The starting design was a nanobody modelled against a biotin-dependent enzyme from Rikenellaceae, possibly just one domain of it, with all three CDR loops and some framework touching the target. Every structure and binding effect here came from computation and may be mistaken. Numbering runs sequentially along each chain, not by an antibody scheme.

Target: MSKKEELNPDYTTFIIDDTKYETIVPTKVSNRKAWERPNPNMITSFLPGTILELYVKEGDVVKAGDKLLLFEAMKMHTAITAPFDATVKAIKISTGDKVPKGELLIELK

Starting nanobody: QVQLQESGGGLVQAGGSLRLSCAASGSIHGIYAMGWYRQAPGKQREFVAISIGDQTNYAGSVKGRFTISRDNAKNTVYLQMNSLEPEDTAVYYCNVPGGFGDYWGQGTQVTVSA

The nanobody's CDR1 lay against the target's Phe46 and the stretch from Thr78 to Pro83, while CDR2 rested on the strand and loop around the target's Met74 and Met76. CDR3 reached from the target's Pro38 across Phe46 to Lys101. At each step, substitutions were made in the incumbent, the best nanobody so far, and judged against it.

The first step was I50T+G98I. The binder's Ile50 had packed on the target's Met74, while Gly98 had grazed Ser45, Phe46 and Lys101. Predicted affinity fell sharply, and no reliable pose emerged. A smaller, polar threonine may have covered the methionine poorly, or isoleucine may have crowded CDR3.

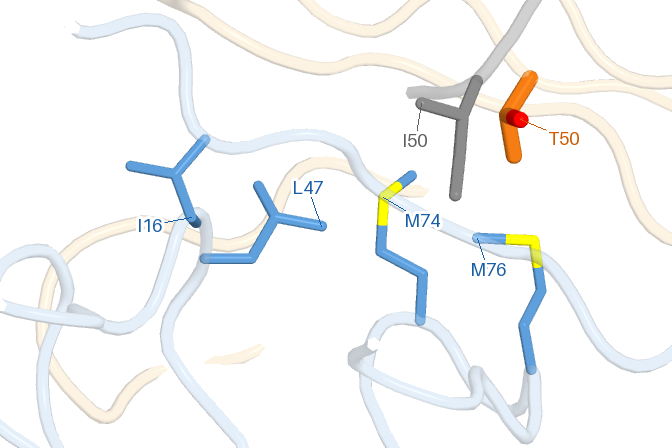
I50T beside target Met74 and Met76, with the old side chain gray, the new one orange and target residues blue. Here and below, any dashes link polar atoms that lie close in one sampled model; the description keeps to bonds found in a majority of the models.

Next came N57T+G99D. Asn57 had rested on the target's Met76, and Gly99 had brushed Thr44, Ser45, Phe46 and Gly102. This variant was expected to be a much weaker binder and could not be placed with confidence. A charged side chain may have fitted badly in glycine's space, though the threonine could also have been responsible.

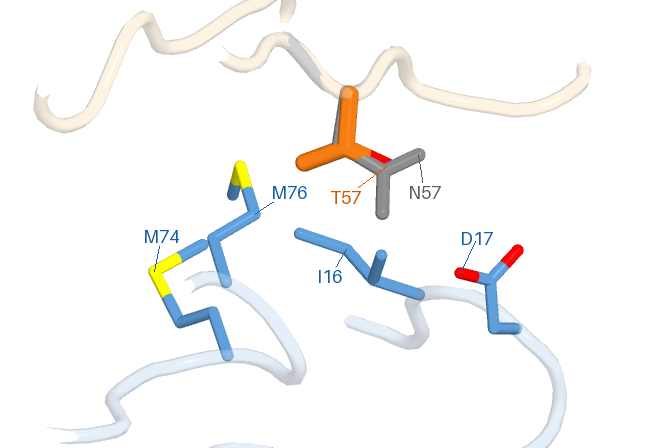
N57T with target Met74 and Met76.

Q55L changed a glutamine that packed on the target's Met76 and hydrogen-bonded to the backbone of His77. It was predicted to be severely damaging, leaving no dependable pose. Leucine could pack on methionine, but its side chain cannot hydrogen-bond, which suggested that the polar link to the strand mattered.

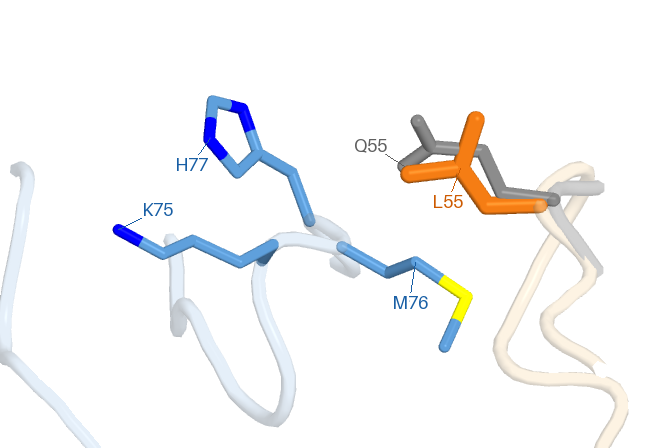
Q55L with target Lys75, Met76 and His77.

P97S replaced the CDR3 proline lying on the target's Phe46 and Leu47. Predicted binding was far weaker, and the placement became uncertain. Serine probably sacrificed both the nonpolar contact and the backbone restraint of proline's ring.

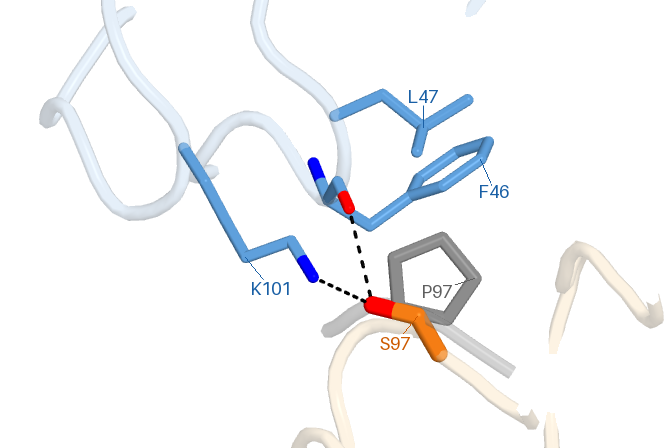
P97S with target Phe46 and Leu47.

In CDR1, H29V exchanged a histidine that leaned on the target's Pro83. Predicted affinity hardly moved, and the incumbent stayed. The pose shifted and valine took over the same contact, so the histidine ring seemed dispensable.

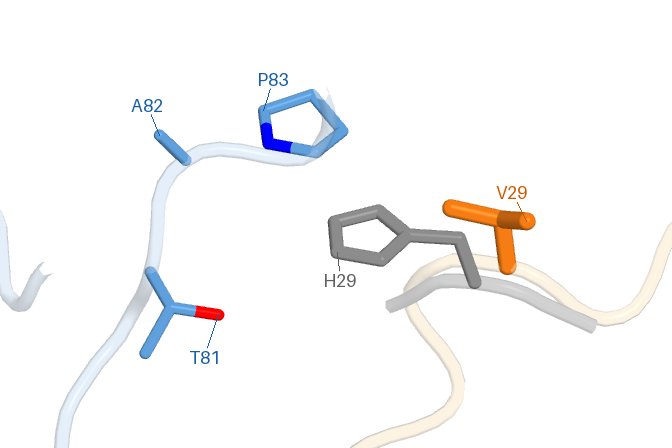
H29V with target Thr81, Ala82 and Pro83.

I50L+F100W altered the isoleucine on the target's Met74 and the phenylalanine on its Pro38, Asn39 and Thr44. The pair was predicted to bind more tightly and became the incumbent. Leu50 reached both Met74 and Met76, and Trp100 added Met42 to phenylalanine's contacts. As the pose adjusted, the binder's Asn57 gained a hydrogen bond to the Met74 backbone, while its Ile52 left Ala73. Broader nonpolar coverage plausibly helped, although neither substitution could be credited alone.

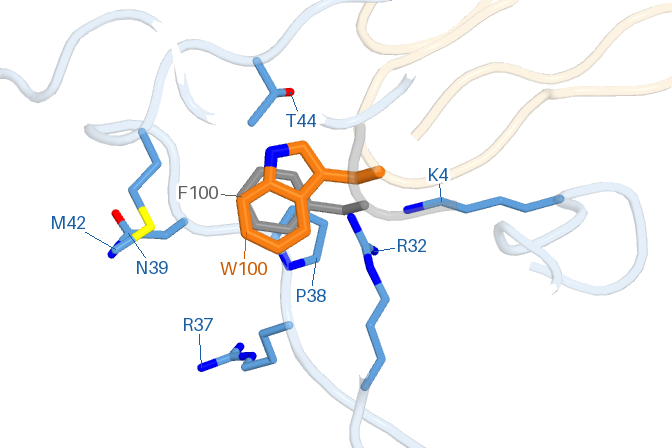
F100W with target Pro38, Asn39, Met42 and Thr44.

G99Q put a side chain on the glycine that skimmed the target's Thr44 to Phe46 and Gly102. Predicted affinity fell. Gln99 packed on Thr44 and hydrogen-bonded to it and to the Met42 backbone, but the pose moved, taking the binder's Pro97 off Phe46 and its Trp100 off Thr44. The new bonds apparently did not repay the lost packing.

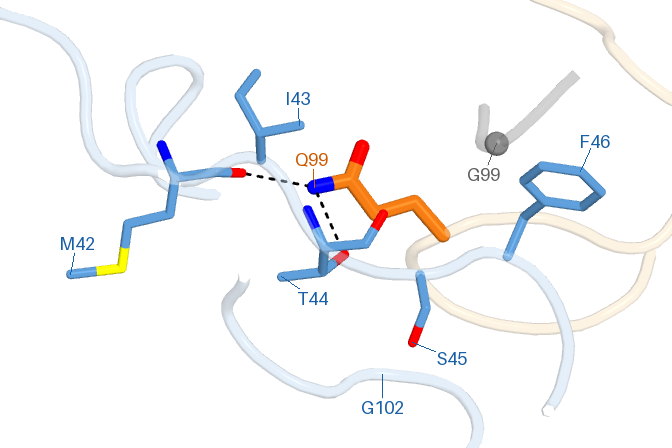
G99Q with target Met42, Thr44 and Phe46.

The following step was Y32F+G98Q. Tyr32 had packed on the target's Phe46 and Ile80 and hydrogen-bonded to the Thr81 backbone; Gly98 sat lightly by Ser45, Phe46 and Lys101. The result was predicted to bind much more weakly, with no trustworthy pose. Removing tyrosine's hydroxyl could explain that, but so could the longer side chain in CDR3.

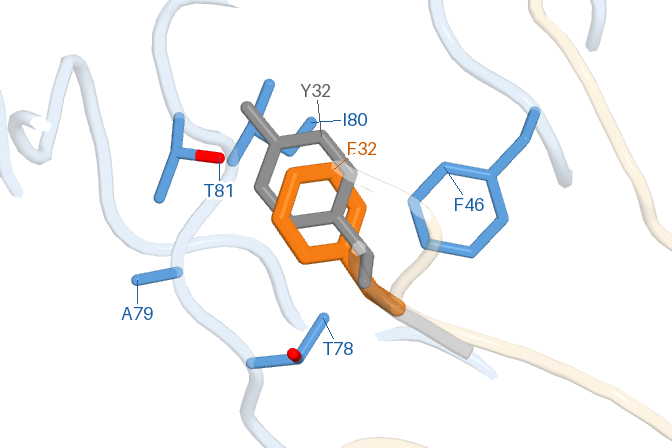
Y32F with target Phe46, Ile80 and Thr81.

D102G+Y103L replaced an aspartate salt-bridged to the target's Lys101 and a tyrosine with no lasting target contact. Predicted binding was far weaker, and no pose was convincing. Losing the charge pair was a likely cause, though either substitution might have unsettled the base of CDR3.

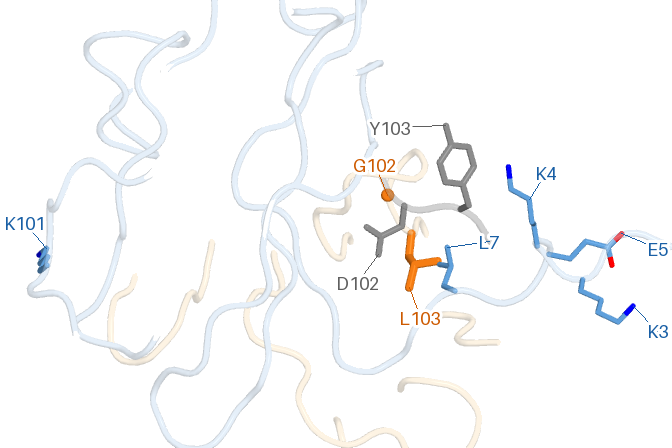
D102G+Y103L with target Lys101.

P97I+W100L changed the proline on the target's Phe46 and Leu47 and the tryptophan on its Pro38, Asn39, Met42 and Thr44. Predicted affinity dropped steeply. The nanobody adopted a different pose, in which Ile97 kept only Phe46 and Leu100 scarcely reached Pro38. Being nonpolar was evidently not enough; the shape of one or both rings probably counted.

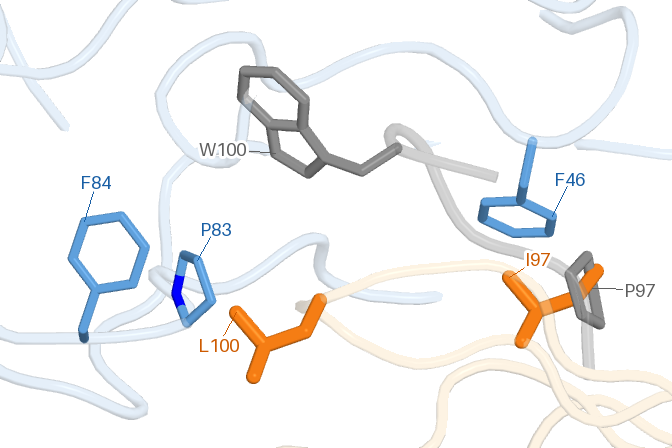
P97I+W100L with target Phe46, Pro83 and Phe84.

Y32F+I52V returned to the tyrosine on the target's Phe46, Ile80 and Thr81, along with the isoleucine on its Phe46, Met76 and Thr78. The combination was expected to be a far weaker binder. Val52 kept those partners, but Phe32 merely grazed Thr81, and in the shifted pose the binder's Pro97 lost Leu47 and its Trp100 lost Thr44. That pointed to the tyrosine hydroxyl as an anchor, although Y32F was never tested alone.

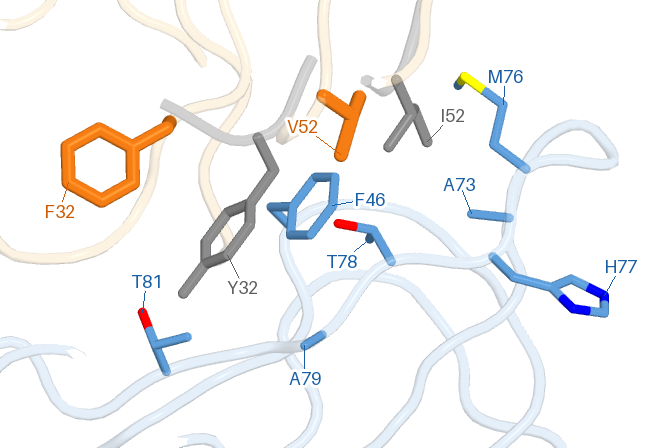
Y32F+I52V with target Phe46, Met76, Thr78 and Thr81.

Then came Q55F+W100K, at the glutamine against the target's Met76 and His77 and the tryptophan spanning its Pro38, Asn39, Met42 and Thr44. These were predicted to be very damaging together, and no credible pose was found. Phenylalanine, like leucine earlier, could not supply glutamine's hydrogen bond, and lysine offered a flexible, charged chain in place of a broad ring. Either might have sufficed.

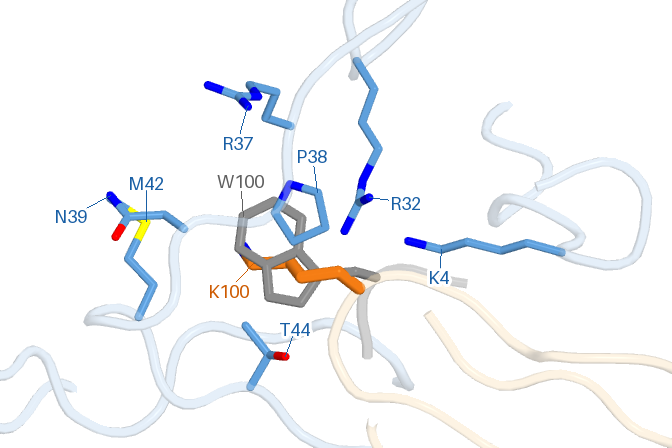
W100K with target Pro38, Asn39, Met42 and Thr44.

G53N changed a CDR2 glycine that had no persistent contact with the target. It was predicted to be advantageous and was carried forward. Asn53 itself only brushed the target's Thr78, but the pose shifted and the binder's Tyr32 regained packing on that threonine. The benefit may therefore have been indirect, through better seating of the loops.

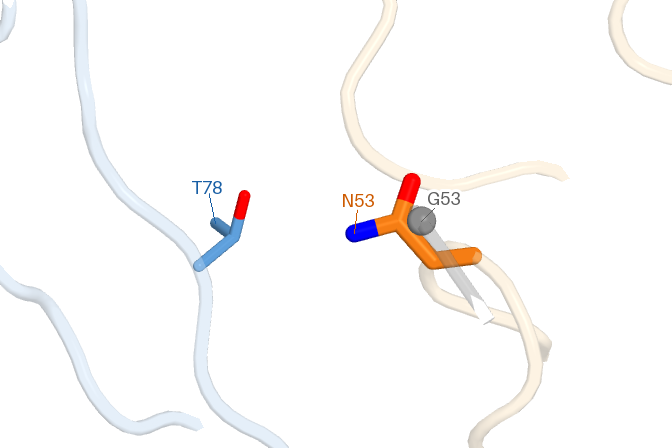
G53N with target Thr78.

I52M+G98N replaced the isoleucine on the target's Phe46, Met76 and Thr78 and the glycine near its Ser45, Phe46 and Lys101. Predicted affinity rose, making this the new incumbent. Met52 kept isoleucine's partners and added His77, while Asn98 only grazed Phe46 and Lys101. With the pose adjusted, the binder's Asn53 hydrogen-bonded to Thr78 and the His77 backbone, though its Ala33 no longer packed on Phe46. Flexible methionine may have let CDR2 settle along the strand, but the two substitutions were not separated.

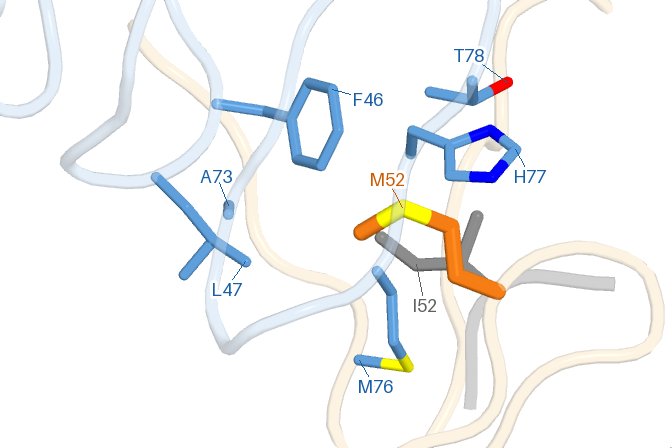
I52M with target Phe46, Met76, His77 and Thr78.

A33V+D102G involved that alanine, now just skimming the target's Phe46, and the aspartate paired with its Lys101. The variant was predicted to bind far more weakly and lacked a reliable pose. Both variants without the salt bridge had now fared badly, though here the bulkier valine might also have interfered.

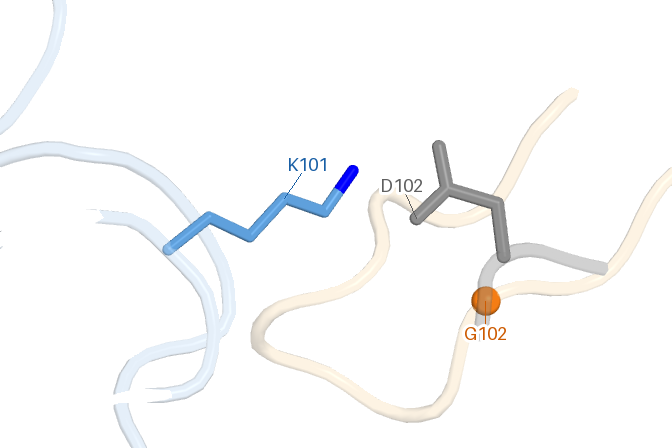
D102G with target Lys101.

G99N revisited the glycine lying lightly over the target's Thr44 to Phe46 and Gly102. Predicted binding was much weaker. Asn99 packed on and hydrogen-bonded to Thr44, and the binder's Asn98 backbone bonded to Lys101. However, the pose shifted, Pro97 lost the target's Phe46, and Trp100 lost its Asn39 and Met42. As with glutamine, a side chain here seemed to displace more valuable neighbours.

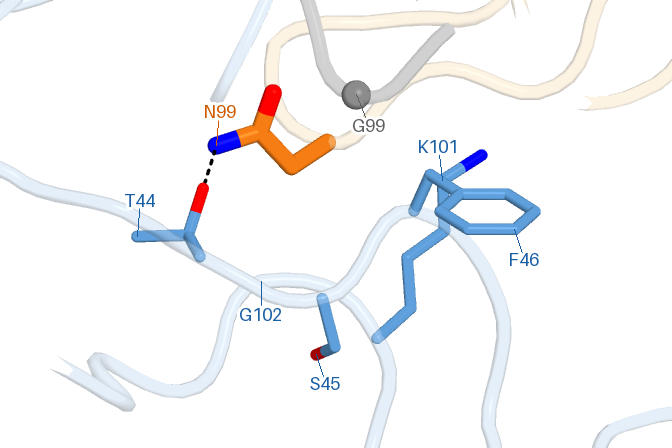
G99N with target Thr44, Ser45, Phe46 and Lys101.

N98Y enlarged the asparagine in faint contact with the target's Phe46 and Lys101. Predicted affinity fell, so the asparagine stayed. Tyrosine touched the same residues just as lightly, while the pose moved and the binder's Trp100 lost Thr44. Extra bulk apparently disturbed the loop for no return, consistent with the earlier variants carrying isoleucine or glutamine here.

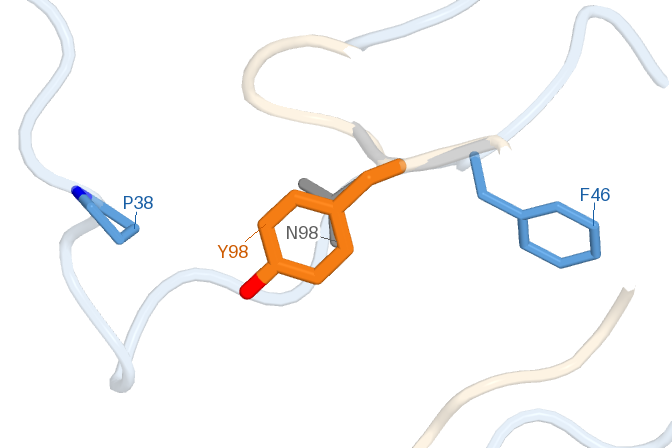
N98Y with target Pro38 and Phe46.

The best design overall therefore carried I50L+I52M+G53N+G98N+F100W. It was expected to be a much stronger binder than the start, and its interface was modelled with confidence.

Final nanobody: QVQLQESGGGLVQAGGSLRLSCAASGSIHGIYAMGWYRQAPGKQREFVALSMNDQTNYAGSVKGRFTISRDNAKNTVYLQMNSLEPEDTAVYYCNVPNGWGDYWGQGTQVTVSA

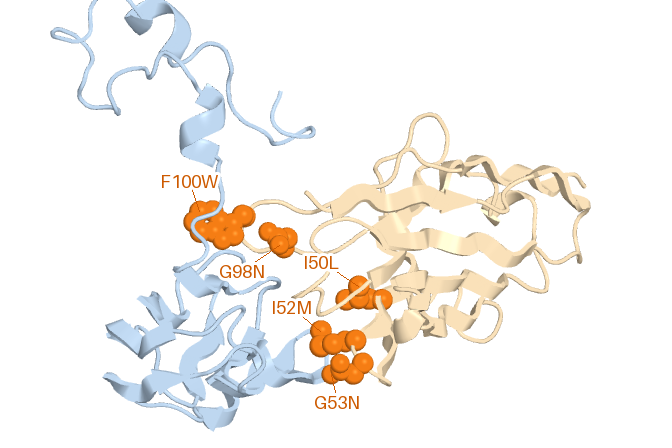
The final complex, with the target pale blue, the nanobody pale orange and side chains that differ from the start as orange spheres.

Taken together, the predictions favored a binder that surrounded the target's Phe46 with tyrosine at 32, methionine at 52 and proline at 97, the tyrosine also bonding to the Thr81 backbone. The target's Met74 and Met76 suited nonpolar cover from the binder's Phe47 and Leu50. Along the same stretch, the binder's Asn53, Gln55 and Asn57 supplied amide side chains for hydrogen bonds to Thr78, His77 and the Met74 backbone. In CDR3, the predictions favored a large aromatic at 100 over the target's Pro38, Asn39, Met42 and Thr44, and an aspartate at 102 facing Lys101. Several of these preferences rested on paired substitutions and remained tentative.

The clearest things to avoid were replacing Gln55 with a nonpolar residue, giving up Pro97, adding a side chain at 99 and putting bulk at 98. On this target, new hydrogen bonds accompanied better predicted binding only when the main packing around them survived.